Interviewer: The starting design is a nanobody with this sequence: QVQLQESGGGLVQPGGSLRLSCAASGRTFKDYTMGWFRQAPGKGREFVASISSKGTLTDYTDSVKGRFTISRDNAKNTMYLQMNNLKPEDTATYYCARASWIGLYDEEEDYDHWGQGTQVTVSS

Its target is NrdH-redoxin from Arthrobacter: MDPVSGPTPTLELITKNECHLCTDARAVVARVAADLGLAWSETGIDGDAGLTARYGEEIPVVLVDGVPRDFWHIDPVRLRTVLERSMGV

Structure prediction before any mutation:
Amino acid sequence: MDPVSGPTPTLELITKNECHLCTDARAVVARVAADLGLAWSETGIDGDAGLTARYGEEIPVVLVDGVPRDFWHIDPVRLRTVLERSMGV
Amino acid sequence: QVQLQESGGGLVQPGGSLRLSCAASGRTFKDYTMGWFRQAPGKGREFVASISSKGTLTDYTDSVKGRFTISRDNAKNTMYLQMNNLKPEDTATYYCARASWIGLYDEEEDYDHWGQGTQVTVSS
């Protein structure tokens, strides 16, 4: 969409199958990312023992620059704050 | 109401190790992200490490990665910081803190309860 300019944080949502909280989390991440002009990605843990061991009890997890910033019920205000800090605004 | 008390600080030679403990009182230790900060004389308080409520997610400031390990034992209401390969620049008062949010955070403003601090001095 927009050209890359300066430092851009990575934004990733870690999910799993059979995850009742993940639908709301996707909506929050998509809305905040759109408001800030950021791309984001989703990674499922299913079939990956390492990701399951690392994140399985906190799904869904939001990672910003690889750091888990929120999980379970994603707070859109807090997520925006963290992303804006990473963007330098 | 939570009260936090650090222990385990001391004087150690460069290359040495210390383990800090943070004992928490109160009913909800296991529900909160916890962190360690440090403050050298004449400097602001800086983030060292944080750990999620279940102990499975951690974050570290770059200067301590690979040398420090944060952990917690929720049955004992205690958080730990294992510090290996200590350097003179690690000299500081170390504080444990409880986050006001459940994610991992590295800003002082994200933490709402603080211990009194324990001194770590790395000197020959």

How does the nanobody sit?

Designer: Its CDR3 lies against a target strand, where binder L104 hydrogen bonds backbone to backbone with target P68. Binder L104 and Y105 also bond to target R69. Nearby, binder I102 rests on target F71 and W72, W101 leans on target R78, and D110 forms a salt bridge with target R85. From CDR2, K54, T56 and L57 cover the patch around target E57 and E58.

These structures and all the binding changes are computed by a model, with nothing measured. Numbering runs sequentially along each chain, without an antibody scheme.

Interviewer: I'm worried K54Y with G103Q might wreck binding. Should I be?

Designer: Yes, binding is predicted to worsen. Binder K54 rests against target E57 and W72, while G103 skims target P68 through F71. The variant has no reliable pose, so contacts can't assign blame. The starting design remains our reference, the best so far, on which the next edits are made.

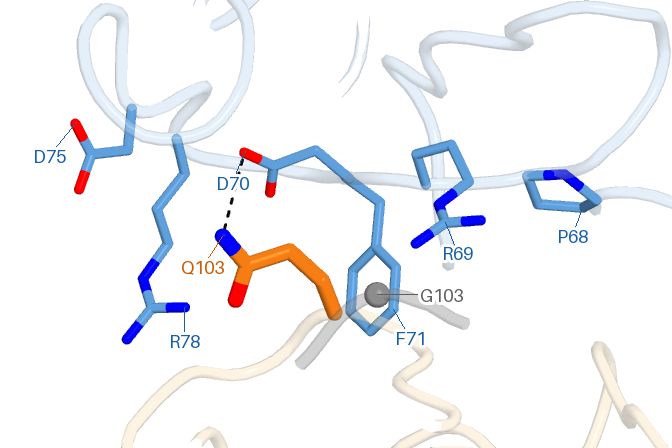
Binder edit G103Q near target P68 through F71, with the old side chain gray, the new one orange and target residues blue. Dashes in these pictures mark polar contacts in a single prediction; some don't hold up in repeat predictions, and the text doesn't count them.

Interviewer: Is binding lost with Y105F and E109I?

Designer: No, the prediction is a gain, and this becomes the reference. Without the hydroxyl, binder F105 gives up the bond to target R69's backbone and lies against R69 and R78. Binder I109 grazes target R85, whereas glutamate had no steady partner. Either edit could be responsible.

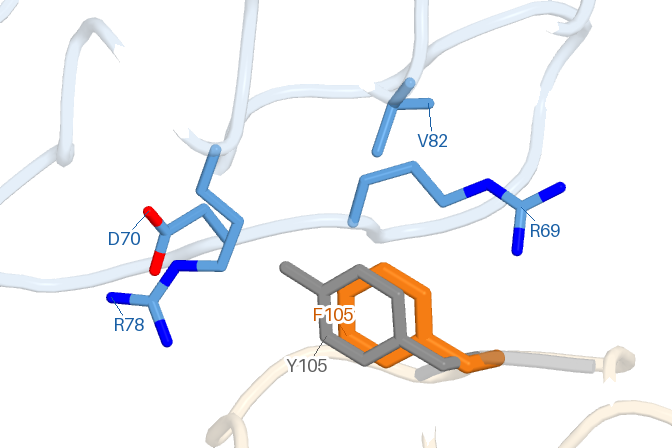
Binder edit Y105F among target R69, D70, R78 and V82.

Interviewer: Does L104Y with I109V reduce binding to the target?

Designer: Yes, it sharply reduces predicted binding, and no dependable pose emerges. Binder L104 fits against target P68 while its backbone bonds to P68 and R69. A bulky ring might disturb that pairing, though shortening binder I109 beside target R85 could also matter.

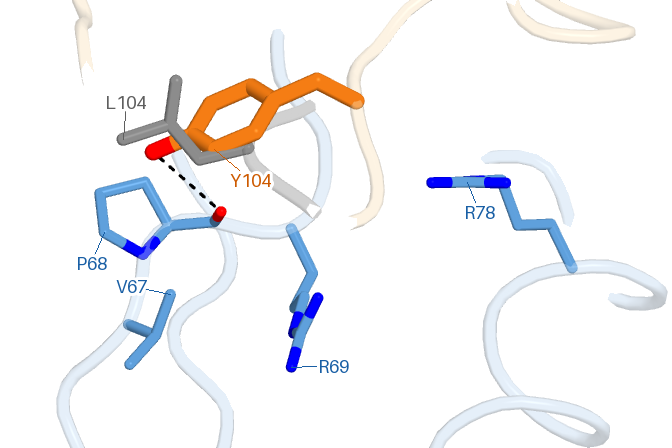
Binder edit L104Y beside target V67, P68 and R69.

Interviewer: Would the D59E, G103H variant hurt the binder's grip?

Designer: Yes, it is expected to weaken it greatly. In the reference, binder D59 just reaches target V67, and G103 lies along the target strand. Histidine may not fit there, but that is an inference, given two edits and an uncertain pose.

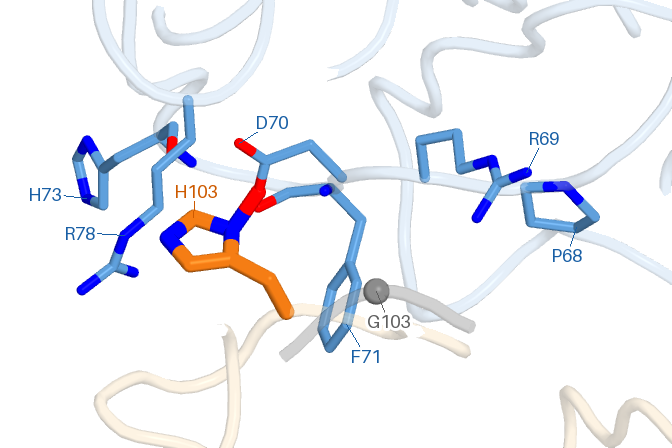
Binder edit G103H with target P68 through F71, H73 and R78.

Interviewer: Should I worry that I102N with F105H might wreck binding?

Designer: No, a large improvement is predicted, and both edits carry forward. Binder N102 stays against target F71 but gives up isoleucine's contact with W72. Binder H105 trades packing on target R69 and R78 for a hydrogen bond to R78. Polar groups may suit this charged neighborhood, though the two contributions can't be separated.

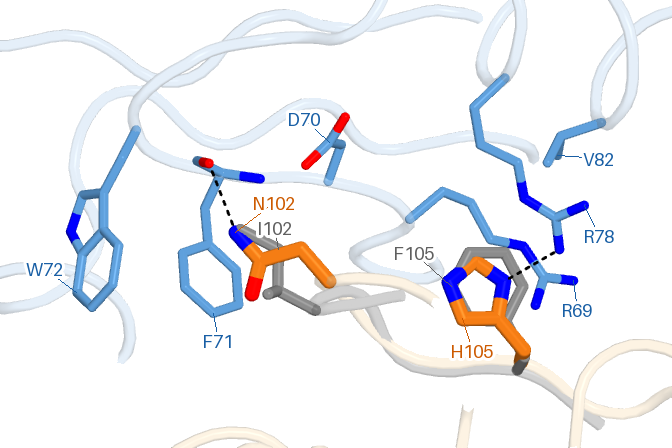
Binder edits I102N and F105H near target R69, F71, W72 and R78.

Interviewer: Is binding lost with L57M and W101Y?

Designer: No, predicted binding is about the same, so the reference stands. Binder M57 keeps leucine's contacts with target Y55, E58 and P68 and adds F71. Binder Y101 leans on target R78 as tryptophan does. Both edits conserve the general chemistry, which may be why little changes.

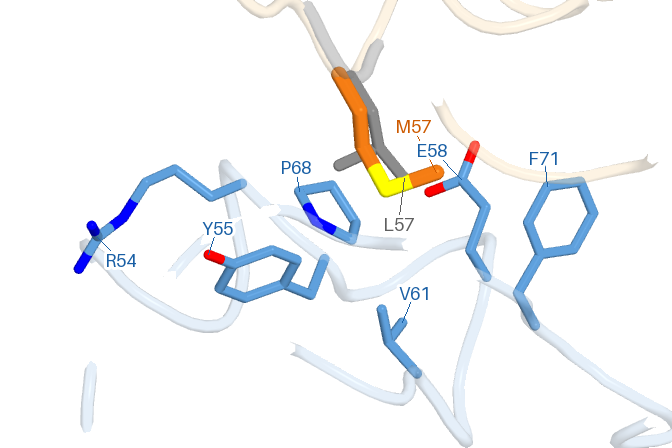
Binder edit L57M among target Y55, E58, P68 and F71.

Interviewer: Do G103L and L104H reduce binding?

Designer: Yes, modelled binding falls steeply, with no trustworthy pose. One edit adds bulk where binder G103 skims the strand, and the other puts a polar ring where leucine meets target P68. Either could upset the neighboring backbone bonds.

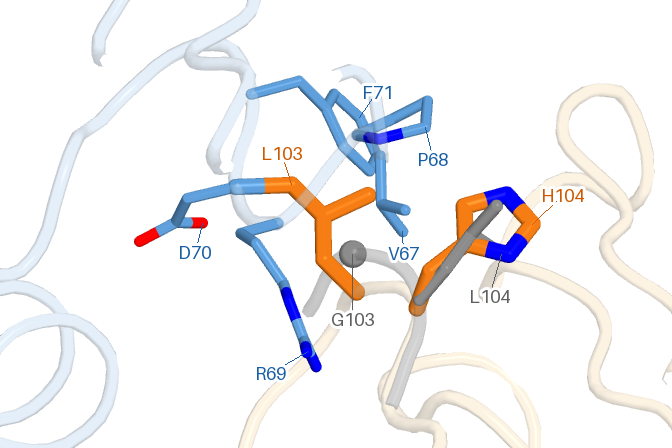
Binder edits G103L and L104H along target V67 through F71.

Interviewer: Would the K54R, W101Y variant hurt the grip?

Designer: No, it is predicted to improve it, and both edits join the reference. Binder R54 keeps lysine's salt bridge to target E57 and contact with W72, and also packs against E57, perhaps helped by its broad, flat tip. Binder Y101 preserves the contact with target R78. The earlier neutral variant containing W101Y hints that arginine matters more, without isolating it.

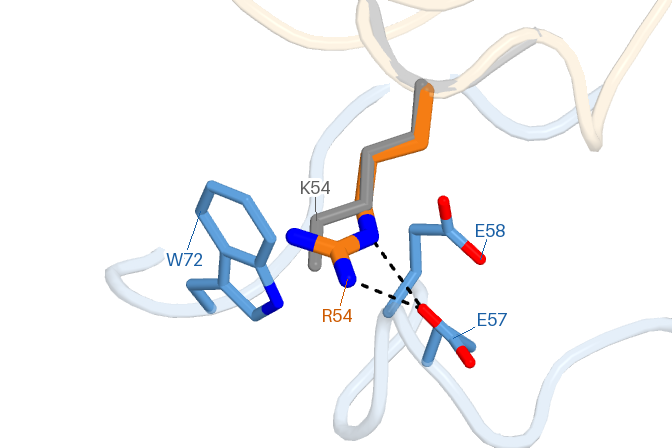
Binder edit K54R beside target E57, E58 and W72.

Interviewer: I'm worried about S52N with H105G. Should I be?

Designer: Yes, binding is predicted to be much worse, and the binder can't be placed with confidence. Glycine removes the ring that bonds to target R78, while asparagine enlarges binder position 52, close to target E58 and F71. Both are plausible costs.

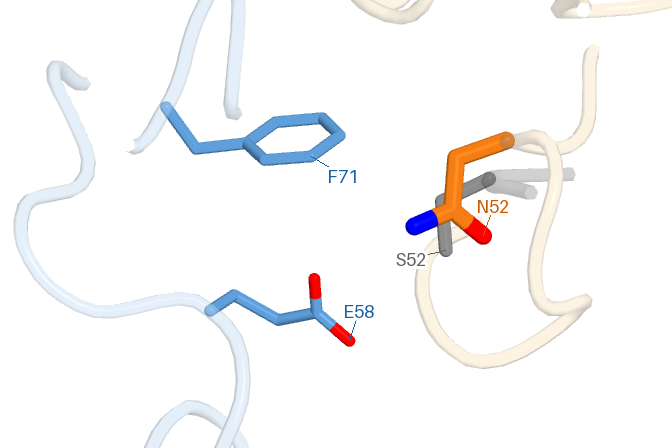
Binder edit S52N near target E58 and F71.

Interviewer: Is binding lost with S52N alone?

Designer: Yes, computed binding declines sharply. Serine brushes target E58 and F71, but asparagine brushes only E58. Binder R54 gains a salt bridge to target E58 yet leaves W72, and binder L57 loses its contact with E58. The larger side chain seems to unsettle its CDR2 neighbors.

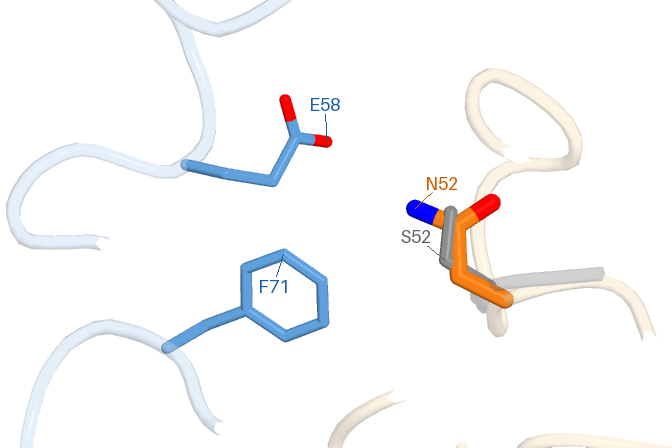
Binder edit S52N with target E58 and F71.

Interviewer: Do D106Y and I109D reduce binding?

Designer: Yes, by a wide margin in the prediction. Binder position 106 exchanges a salt bridge with target R69 for packing on V67, and D109 only grazes target R85, as isoleucine does. The lost charge pair is a likely cause, though it isn't isolated.

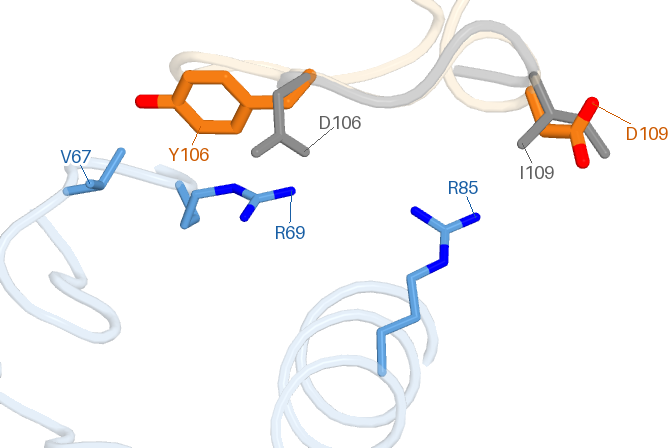
Binder edits D106Y and I109D near target V67, R69 and R85.

Interviewer: Would the N102K, H105Y variant hurt the grip?

Designer: Yes, the modelled grip is far weaker, despite new contacts. Binder K102 stays on target F71, pairs with D70 and bonds to H73's backbone. Binder L57 reaches target F71, and E107 turns its packing on target R85 into a salt bridge. But binder Y105 bonds to target R69's backbone in place of R78, binder D106 loses its bridge to R69, and binder R54 stops packing against target E57. Those losses apparently outweigh the gains.

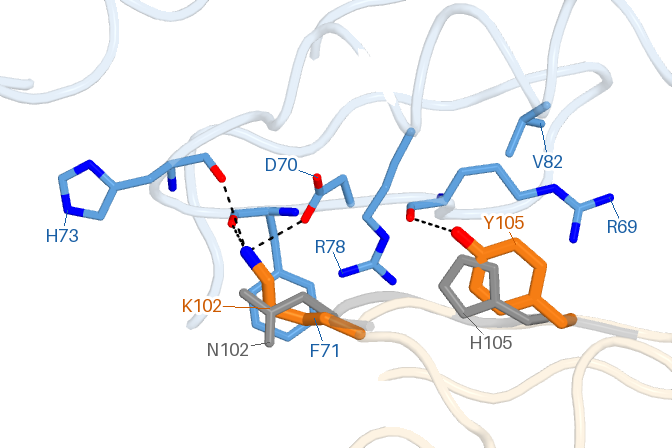
Binder edits N102K and H105Y among target R69, D70, F71, H73 and R78.

Interviewer: Should I worry about G103L by itself?

Designer: Yes, predicted binding worsens drastically, leaving no reliable pose. This isolates binder G103, which matters despite touching target P68 through F71 so lightly. Probably a side chain has no room there, or the loop needs a backbone shape that glycine allows. Either reading fits the glutamine and histidine variants too.

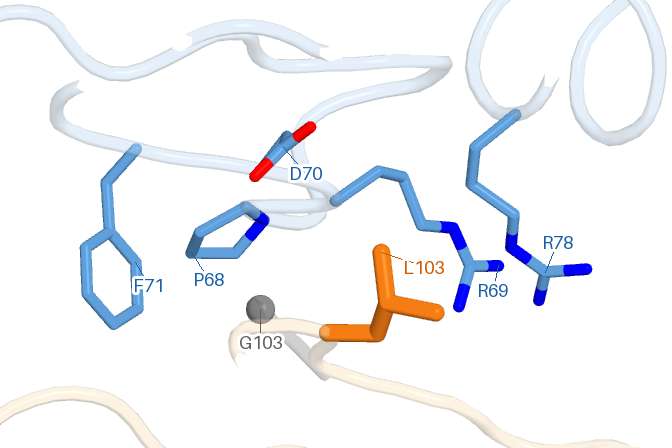
Binder edit G103L, laid onto the earlier design's pose, beside target P68 through F71 and R78.

Interviewer: Is binding lost with H105W and E107Y?

Designer: Yes, a large decline is predicted. Binder W105 lies against target R78 and V82 without histidine's hydrogen bond, and binder D110 loses its salt bridge to R78. Binder Y107 rests on target R85 as glutamate does. This suggests that bulk is a poor substitute for polar partners around R78.

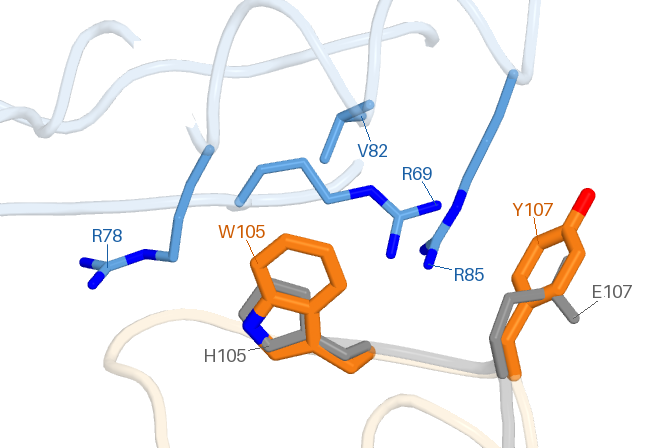
Binder edits H105W and E107Y near target R78, V82 and R85.

Interviewer: Does D110E reduce binding?

Designer: Yes, it greatly reduces computed binding. Binder D110 bridges target R78 and R85, whereas glutamate holds only R78. Binder D106 and E107 pick up bridges to R85, and N102 bonds to target F71's backbone, yet these don't compensate. With the charge unchanged, aspartate's shorter reach appears to be what counts.

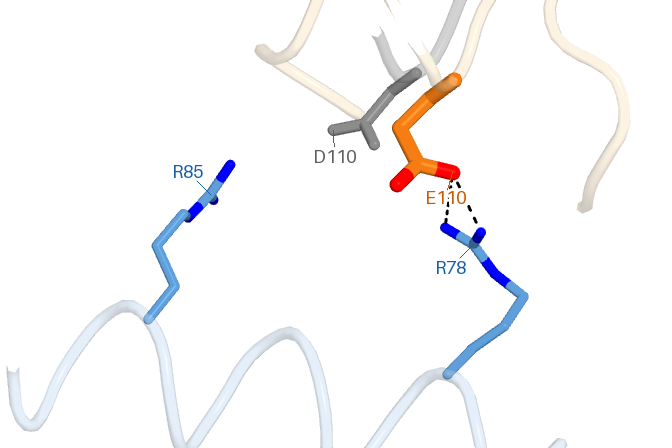
Binder edit D110E with target R78 and R85.

Interviewer: Would the T33N variant hurt the grip?

Designer: No, it is expected to improve it, and it becomes the reference. In CDR1, binder T33 has no steady target contact, and asparagine only brushes target F71. However, binder S52 and L57 now settle against F71, and binder R54 swaps packing on target E57 for a bond to its backbone. The benefit may be indirect, through better seating of CDR2.

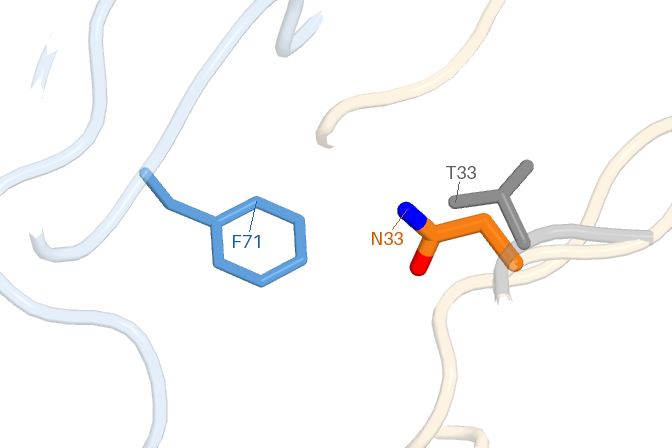
Binder edit T33N near target F71.

Interviewer: I'm worried N102G with H105Y might wreck binding. Should I be?

Designer: Yes, the prediction is far worse, with no credible pose. In this reference, binder N102 rests on target F71 and hydrogen bonds to its backbone and to D70, while H105 bonds to target R78. Replacing both side chains may dismantle that network.

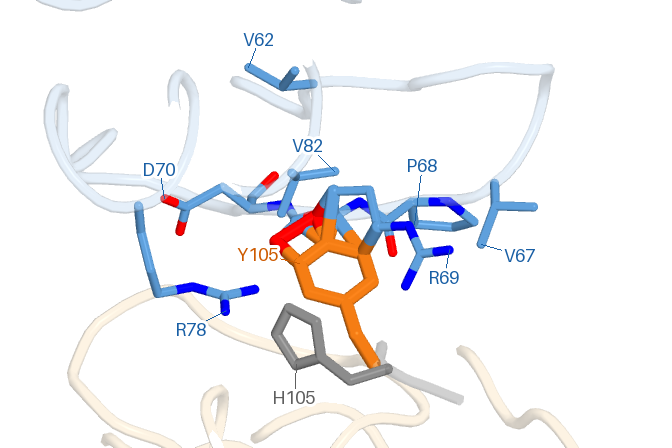
Binder edit H105Y near target R69, D70, R78 and V82.

Interviewer: Is binding lost with H105Y and D110E?

Designer: Yes, modelled binding drops heavily. Binder H105 and D110 both hold target R78, and D110 also holds R85. The new pose is too uncertain to read, but the result agrees with the earlier cost of D110E alone.

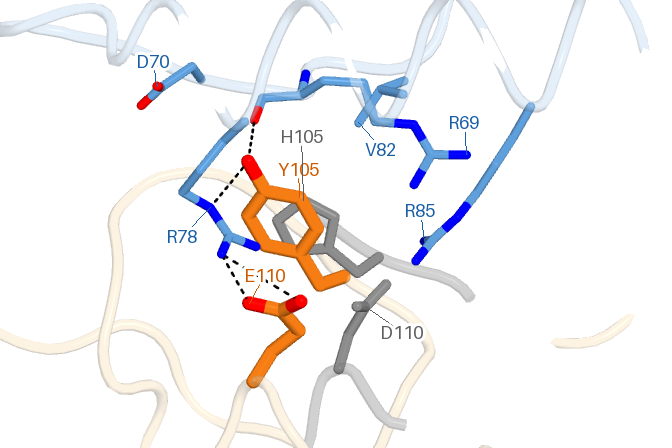
Binder edits H105Y and D110E among target R69, R78, V82 and R85.

Interviewer: Which design comes out best overall?

Designer: The one carrying T33N, K54R, W101Y, I102N, Y105H and E109I, which is predicted to bind far better than the start, with a confidently modelled interface.

Its sequence is: QVQLQESGGGLVQPGGSLRLSCAASGRTFKDYNMGWFRQAPGKGREFVASISSRGTLTDYTDSVKGRFTISRDNAKNTMYLQMNNLKPEDTATYYCARASYNGLHDEEIDYDHWGQGTQVTVSS

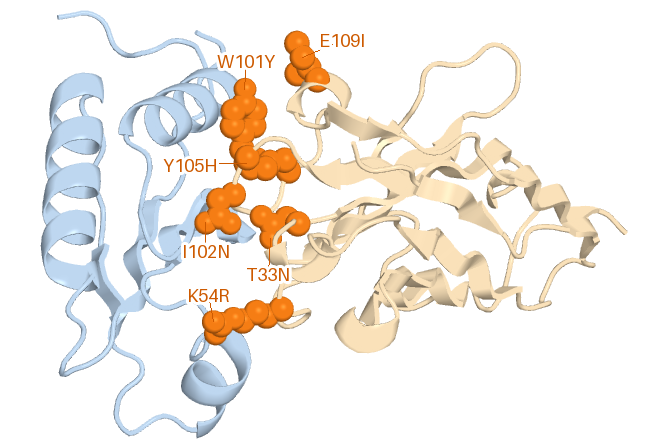
The whole final complex, with the target pale blue, the binder pale orange and side chains that differ from the start as orange spheres.

Interviewer: So what does this target want from a binder?

Designer: The predictions favor a CDR3 fitted closely to the target strand, with glycine at binder 103 and leucine at 104 bonding through its backbone to target P68 and R69. Around that core, they favor asparagine at 102 for target D70 and F71, and an aromatic ring at 101 plus histidine at 105 for target R78. Aspartate at binder 106 pairs with target R69, and another at 110 spans target R78 and R85.

In CDR2, they favor a small serine at 52, arginine at 54 against target E57 and W72, and a hydrophobic side chain at 57, apparently supported by N33 from CDR1. Binder T56, never varied, bonds to target E58.

The clearest things to avoid are bulk at binder 103, asparagine at 52 and glutamate at 110, each predicted to be very costly alone. Variants replacing L104, H105 or D106 also fare badly, though always alongside another edit. Across these predictions, extra contacts don't pay when they displace the polar partners of the target's arginines.